# Interface replacements in a nanobody against a YlxR domain-containing protein

The starting design was a nanobody (VHH) modelled against a largely helical face of a YlxR domain-containing protein from Bacillota. All structures and binding effects were computed rather than measured.

Target sequence: MKKTRKIPQRKCVGCGEQKSKFDLIRVVKTKENQIFIDRTGKLNGRGAYLCDDLNCLEKAIKTKALNRSFEMEIDEKTYENLREEIHK

Starting design: QLQLVESGGGLVQPGGSLRLSCEASGFTFSDYTNYWYRQAPGKQRELVAFITISGKIRYADSVKGRFTISRDNAKNTVYLQMNSLRPEDTAIYYCVTKRITDGTYTEYWGKGTPVTVSS

A model of the two together, with the target as the first chain:
Amino acid sequence: MKKTRKIPQRKCVGCGEQKSKFDLIRVVKTKENQIFIDRTGKLNGRGAYLCDDLNCLEKAIKTKALNRSFEMEIDEKTYENLREEIHK
Amino acid sequence: QLQLVESGGGLVQPGGSLRLSCEASGFTFSDYTNYWYRQAPGKQRELVAFITISGKIRYADSVKGRFTISRDNAKNTVYLQMNSLRPEDTAIYYCVTKRITDGTYTEYWGKGTPVTVSS
């Protein structure tokens, strides 16, 4: 019989709601300062969590939440790529 | 003076069609990501569709297959063709543009054009 373990909670940087990390997508900054959606959870780098929802991404962009999380300015092309990868 | 002016809203029966237009003055639409948002009474504002600077297009799931966003750069105008309209599409529709340039976030909103879908 497997023991269940408590699922870690994370805050969406767009809407601010706390959810299971499995209900969120991870946005990762690599050591090369590239920013991707990390659907595997295995990419090395600094992570920020976001609902897989365009409304949450757009709010994070407007508030510069990702810029603060990654301590860098993020260009428009990077945000365009993130917009394309959001499912909802 | 930078302005966005929406037009084409109105009252339509379910199953009908409307074409919304958004004309920009004082700037060039193709330098920005262009959006349609809507807000129904008592509900939060929601994204309907966007077209990016590079021409990537995305729709909300609730409108896929029924709505089409397009941009006419010669007329500096963005359109939303709305087909197979349903009562739940009733909302004020807003034209919005957004861009980040040199770390500065810029957005402009139109006044909105009301759409009512009712029998």
């Amino acid at each position: 019989m497997k023991k269940t373990r408590k699922i870690p909670q994370r805050k969406c940087v767009g809407c601010g709601e706390q959810k299971s990390k499995f209900d969120l997508i991870r946005v990762v900054k690599t050591k090369e300062n590239q920013i991707f959606i990390d659907r595997t959870g295995k990419l090395n780098g600094r992570g920020a969590y976001l609902c897989d929802d365009l409304n949450c991404l757009e709010k994070a962009i407007k508030t510069k939440a990702l810029n603060r999380s990654f301590e860098m300015e993020i260009d428009e092309k990077t945000y365009e790529n993130l917009r394309e990868e959001i499912h909802k | 003076q930078l302005q966005l002016v929406e037009s084409g809203g109105g009252l339509v029966q379910p199953g009908g069609s409307l074409r919304l237009s958004c004309e920009a003055s004082g700037f060039t639409f193709s330098d920005y990501t262009n959006y349609w948002y809507r807000q129904a009474p008592g509900k939060q504002r929601e994204l309907v569709a966007f077209i990016t600077i590079s021409g990537k297009i995305r729709y909300a799931d609730s409108v896929k297959g029924r709505f089409t966003i397009s941009r006419d750069n010669a007329k500096n105008t963005v359109y939303l063709q709305m087909n197979s309209l349903r009562p739940e599409d009733t909302a004020i529709y807003y034209c919005v543009t957004k861009r980040i340039t040199d770390g500065t976030y810029t957005e402009y909103w139109g006044k909105g054009t009301p759409v009512t879908v009712s029998s």

Residues were numbered sequentially along each chain, not by an antibody scheme. The binder's CDR2 lay along the target's acidic Glu76, Glu80 and Glu84 and, with framework Leu47, covered target Leu54. CDR1 formed hydrogen bonds to the target's Glu58, Glu76 and Arg83, while CDR3 reached across its Glu58, Ile61, Lys62 and Tyr79. Each round made one replacement in the running best, initially this design.

## Contacts with the target helices

The first round, Thr33His, altered a CDR1 residue that was hydrogen-bonded to target Glu76. The variant was predicted to bind more loosely than the running best and was set aside. It could not be placed reliably, perhaps because an imidazole ring needed more room than threonine.

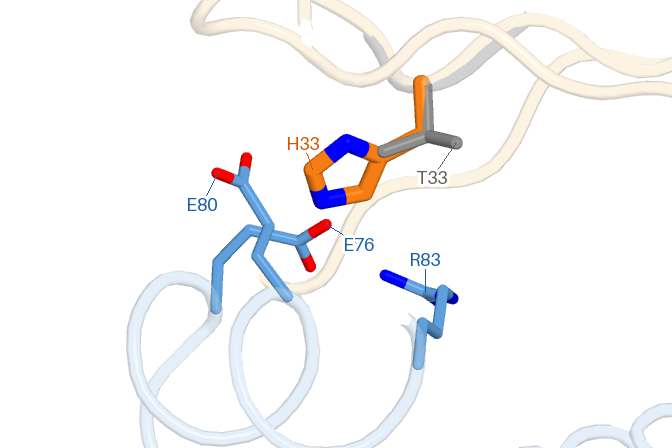
Thr33His overlaid on the earlier pose, with the old side chain gray, the new one orange and target Glu76, Glu80 and Arg83 blue. Dashes in these pictures mark polar contacts in a single prediction; the discussion ignores those that don't recur across predictions.

Phe50Glu replaced a CDR2 ring that rested against target Leu54 and Arg83. It was expected to weaken the complex, and no dependable pose emerged. Although glutamate can pair with arginine, a charge was probably a poor substitute for broad nonpolar cover over the leucine.

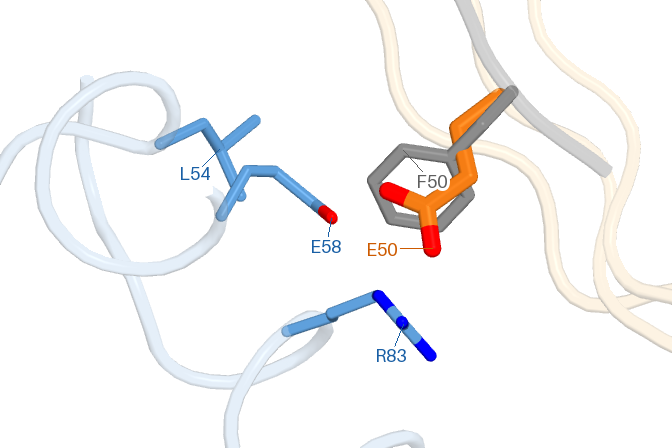
Phe50Glu overlaid on the earlier pose, with target Leu54, Glu58 and Arg83.

Thr52Arg lengthened a CDR2 side chain that lay against target Glu80. The result was a predicted loss of affinity, with the new contacts unresolved. The acidic surroundings might have suited a positive charge, so arginine's bulk was a plausible cause.

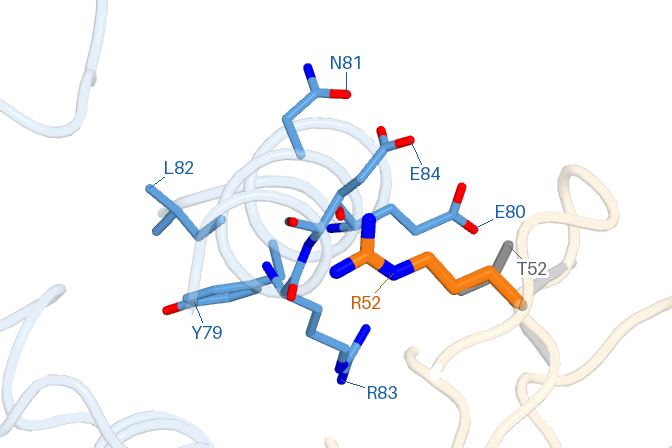
Thr52Arg on the earlier pose, near target Glu80, Arg83 and Glu84.

In CDR3, Tyr105Val removed a ring lying across target Ile61 and Lys62. Modelled binding was looser than for the running best, and the variant's placement was uncertain. Valine kept the hydrophobic character but probably lacked the reach to cover those side chains.

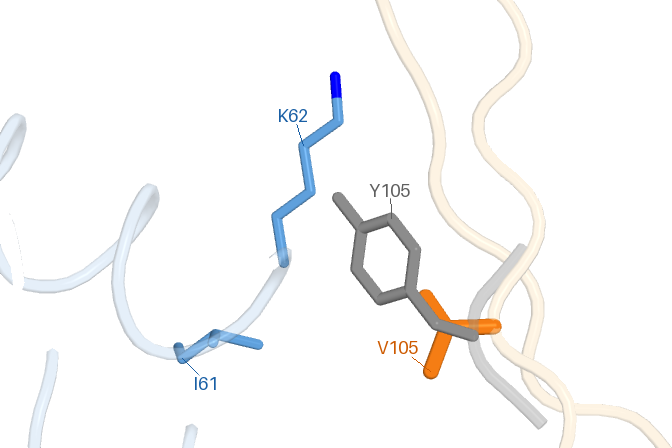
Tyr105Val on the earlier pose, beside target Ile61 and Lys62.

Thr52Asn returned to the threonine beside target Glu80. This replacement was expected to weaken the complex and gave no trustworthy geometry. Since a modest amide and a long cation both fell short, the site may have favored threonine's compact shape and hydroxyl.

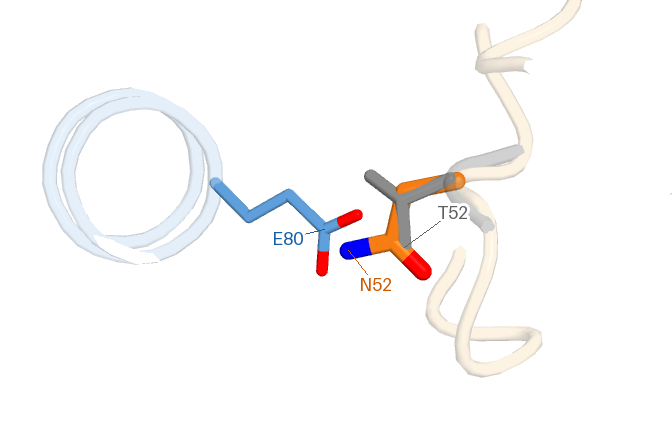
Thr52Asn on the earlier pose, beside target Glu80.

Lys98Asp reversed the charge of a CDR3 residue that formed a salt bridge with target Glu58. Predicted affinity fell, leaving the starting design as the running best. The new contacts were uncertain, but exchanging an attractive pair for neighboring carboxylates offered a likely explanation.

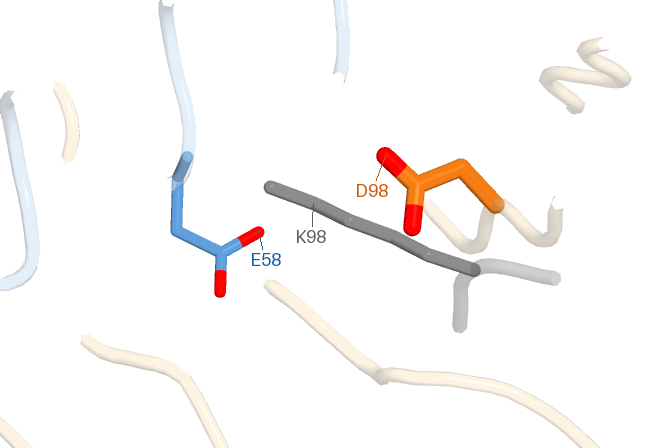
Lys98Asp with target Glu58.

## The CDR3 loop and the CDR2 face

Asp102Gly removed a CDR3 side chain that had no persistent contact with the target. The variant was predicted to bind more tightly and became the running best. Gly102 made no lasting contact either, but the interface shifted. Binder Thr33 moved its hydrogen bond from target Glu76 to Glu80 and met target Arg83, while binder Tyr35 reached target Leu54. Binder Phe50 and Thr52 lost their packing against target Arg83 and Glu80, respectively. Glycine may have eased the loop's turn, or helped by removing a negative charge near an acidic surface.

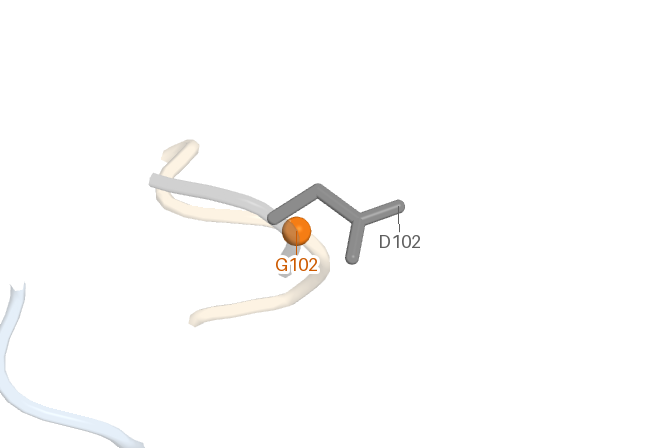
Asp102Gly, with no target residue close enough to draw.

With Gly102 carried forward, Ile53Arg changed a CDR2 residue that now leaned on target Glu80. It was expected to weaken the complex greatly. No reliable pose showed a new salt bridge, and, as at binder position 52, fit appeared to matter more than complementary charge.

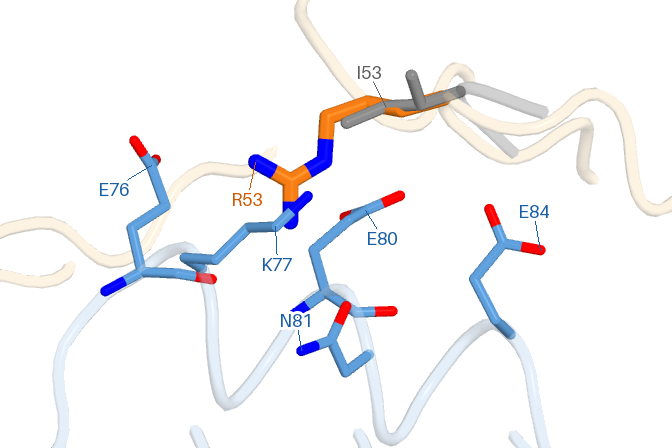
Ile53Arg on the earlier pose, near target Glu76, Lys77, Glu80 and Glu84.

Tyr105Asp put a short acid in place of the ring covering target Ile61 and Lys62. The predicted loss of affinity was large, and the binding mode was unresolved. Any attraction to the lysine presumably failed to repay the lost packing.

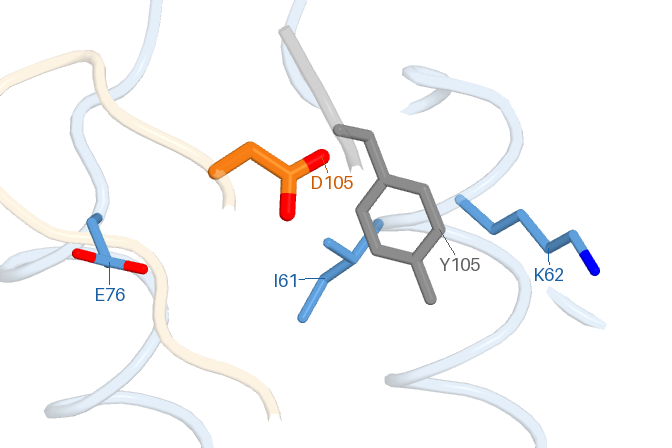
Tyr105Asp on the earlier pose, with target Ile61, Lys62 and Glu76.

Arg58Tyr altered the CDR2 residue at the target's C-terminal tail, where it hydrogen-bonded to the backbone of Ile86 and His87 and lay against His87 and Lys88. Binding was predicted to be far looser than for the running best, with no convincing placement. Tyrosine probably could not reproduce the way a flexible arginine donates hydrogen bonds to backbone carbonyls.

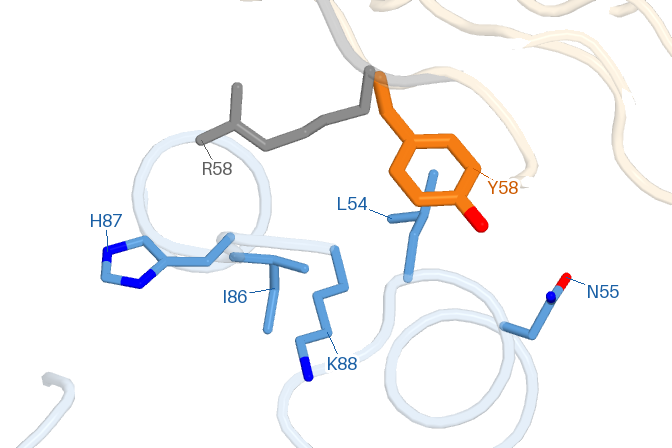
Arg58Tyr on the earlier pose, near target Ile86, His87 and Lys88.

Tyr105Asn offered a neutral amide where the ring met target Ile61 and Lys62. It was expected to weaken the complex severely, and its contacts could not be assigned. Nonpolar, acidic and neutral polar replacements had now all lost ground here, suggesting that their shared defect was the missing aromatic surface.

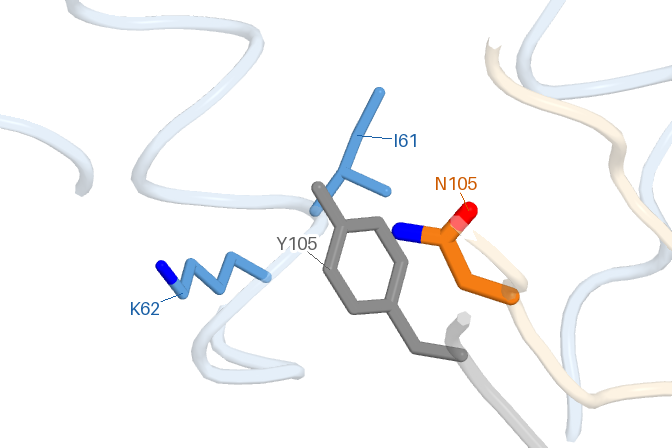
Tyr105Asn on the earlier pose, beside target Ile61 and Lys62.

## The patch around target Leu54

Phe50Met exchanged the ring on target Leu54 for a flexible nonpolar chain. A large loss of affinity was predicted, and the pose was left in doubt. Hydrophobicity alone therefore seemed insufficient at this position.

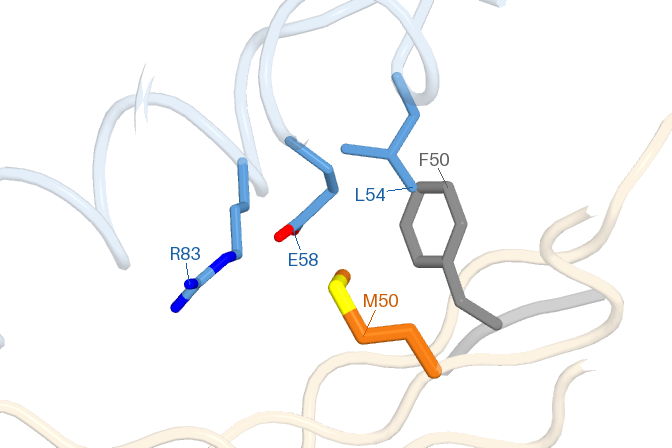
Phe50Met with target Leu54, Glu58 and Arg83.

Phe50Trp placed a larger ring at the same contact with target Leu54. Modelled binding was tighter, and Trp50 joined Gly102 in the running best. The indole packed against both Leu54 and Arg83 of the target, although binder Tyr35 lost its contact with that leucine. Together with the glutamate and methionine variants, this suggested a preference for a broad, rigid face that could cover a leucine and lie alongside an arginine.

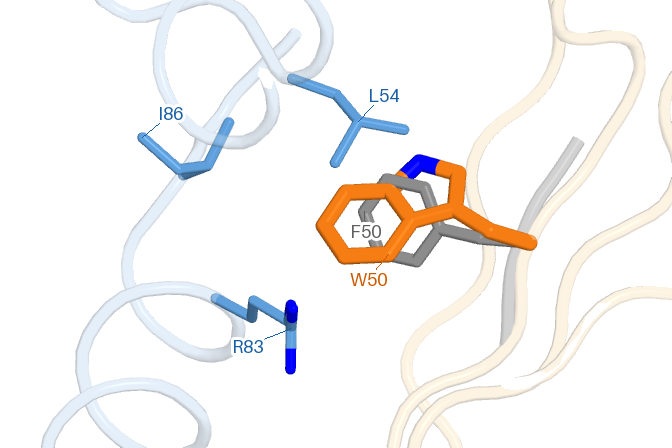
Phe50Trp with target Leu54, Arg83 and Ile86.

## The margins of the interface

Tyr32Arg changed a CDR1 residue that, in the running best, rested on target Glu76. It was expected to leave the complex about as stable and was not retained. Arg32 formed a salt bridge with that glutamate, while binder Arg99 lost its own, so one pairing may simply have displaced another. Added packing by binder Tyr35, Arg58 and Lys98, on target Leu54, Lys88 and Glu58 respectively, brought no clear benefit.

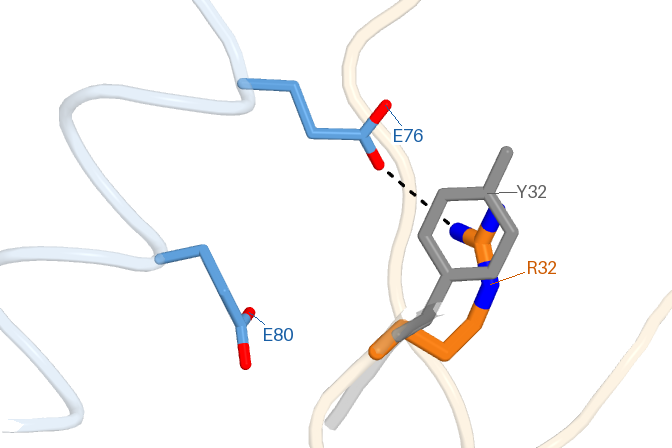
Tyr32Arg with target Glu76 and Glu80.

Ile57Ala shortened a CDR2 residue with no sustained target contact. It gave a predicted gain in affinity and was carried forward. Ala57 likewise made no regular contact, but binder Tyr35 regained target Leu54 and binder Lys98 packed against target Glu58. Those contacts had also appeared in the preceding round without a gain, so they did not by themselves explain the result.

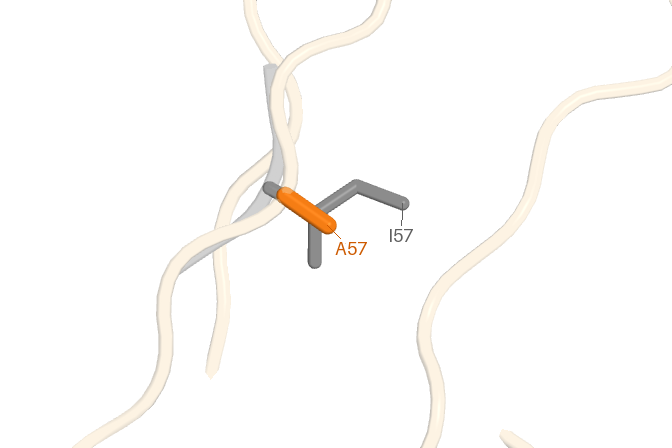
Ile57Ala, with no target residue near enough to show.

Gly102Ala added a methyl group to the CDR3 glycine, which only grazed target Glu73. Predicted binding was on par with the running best, so glycine stayed. Ala102 held no stable contact. Its tolerance suggested that the earlier gain at this position owed more to removing aspartate than to glycine's particular flexibility.

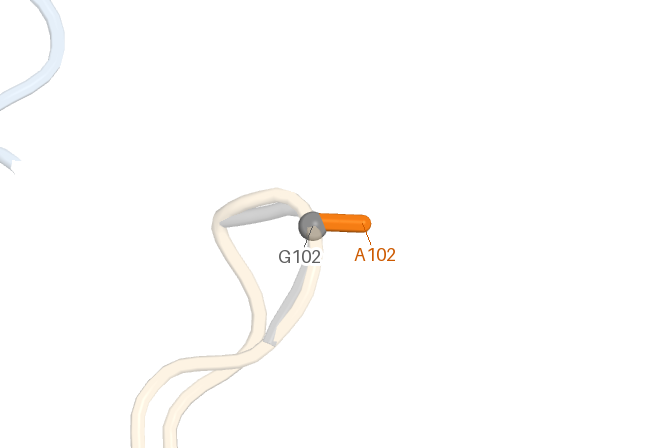
Gly102Ala, with no target residue close enough to draw.

## The interface as a whole

The best design overall carried Phe50Trp/Ile57Ala/Asp102Gly. Its predicted binding was far better than that of the start, although the interface was modelled with only moderate confidence.

Final design: QLQLVESGGGLVQPGGSLRLSCEASGFTFSDYTNYWYRQAPGKQRELVAWITISGKARYADSVKGRFTISRDNAKNTVYLQMNSLRPEDTAIYYCVTKRITGGTYTEYWGKGTPVTVSS

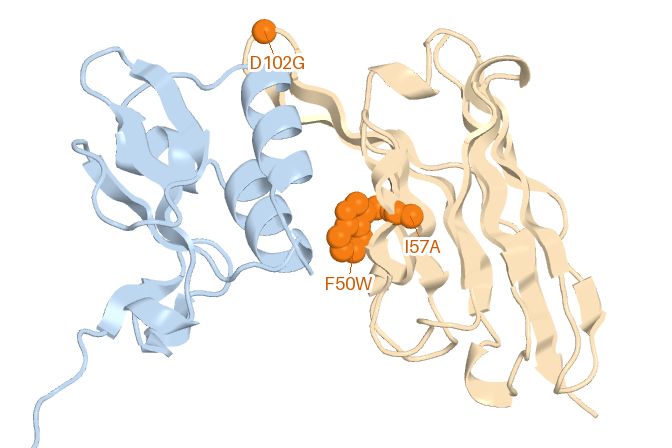
The final complex, with the target pale blue, the binder pale orange and side chains that differ from the start as orange spheres.

The predictions favored large aromatic residues at binder positions 50 and 105. In the final model, Trp50 lay on target Leu54 and Lys88, no longer on Arg83, and Tyr105 covered target Ile61 and Lys62. They also favored positive charges with defined partners: binder Lys98 against target Glu58, and binder Arg58 against the backbone of the target's tail.

Along the target's acidic helix, the preferred side chains were compact and branched. Binder Thr33 and Thr52 finally hydrogen-bonded to target Glu80 and Glu84, respectively, and binder Ile53 packed against the former. The binder's Tyr35, Leu47, Ser54, Arg99, Ile100, Gly103 and Glu107 also made contacts but were never varied.

The predictions argued against shrinking the aromatics, enlarging the threonines, reversing the charge at position 98, or adding arginine merely because glutamates lay nearby. Just outside the contact surface they favored small, uncharged binder residues: alanine at 57, and glycine or alanine at 102.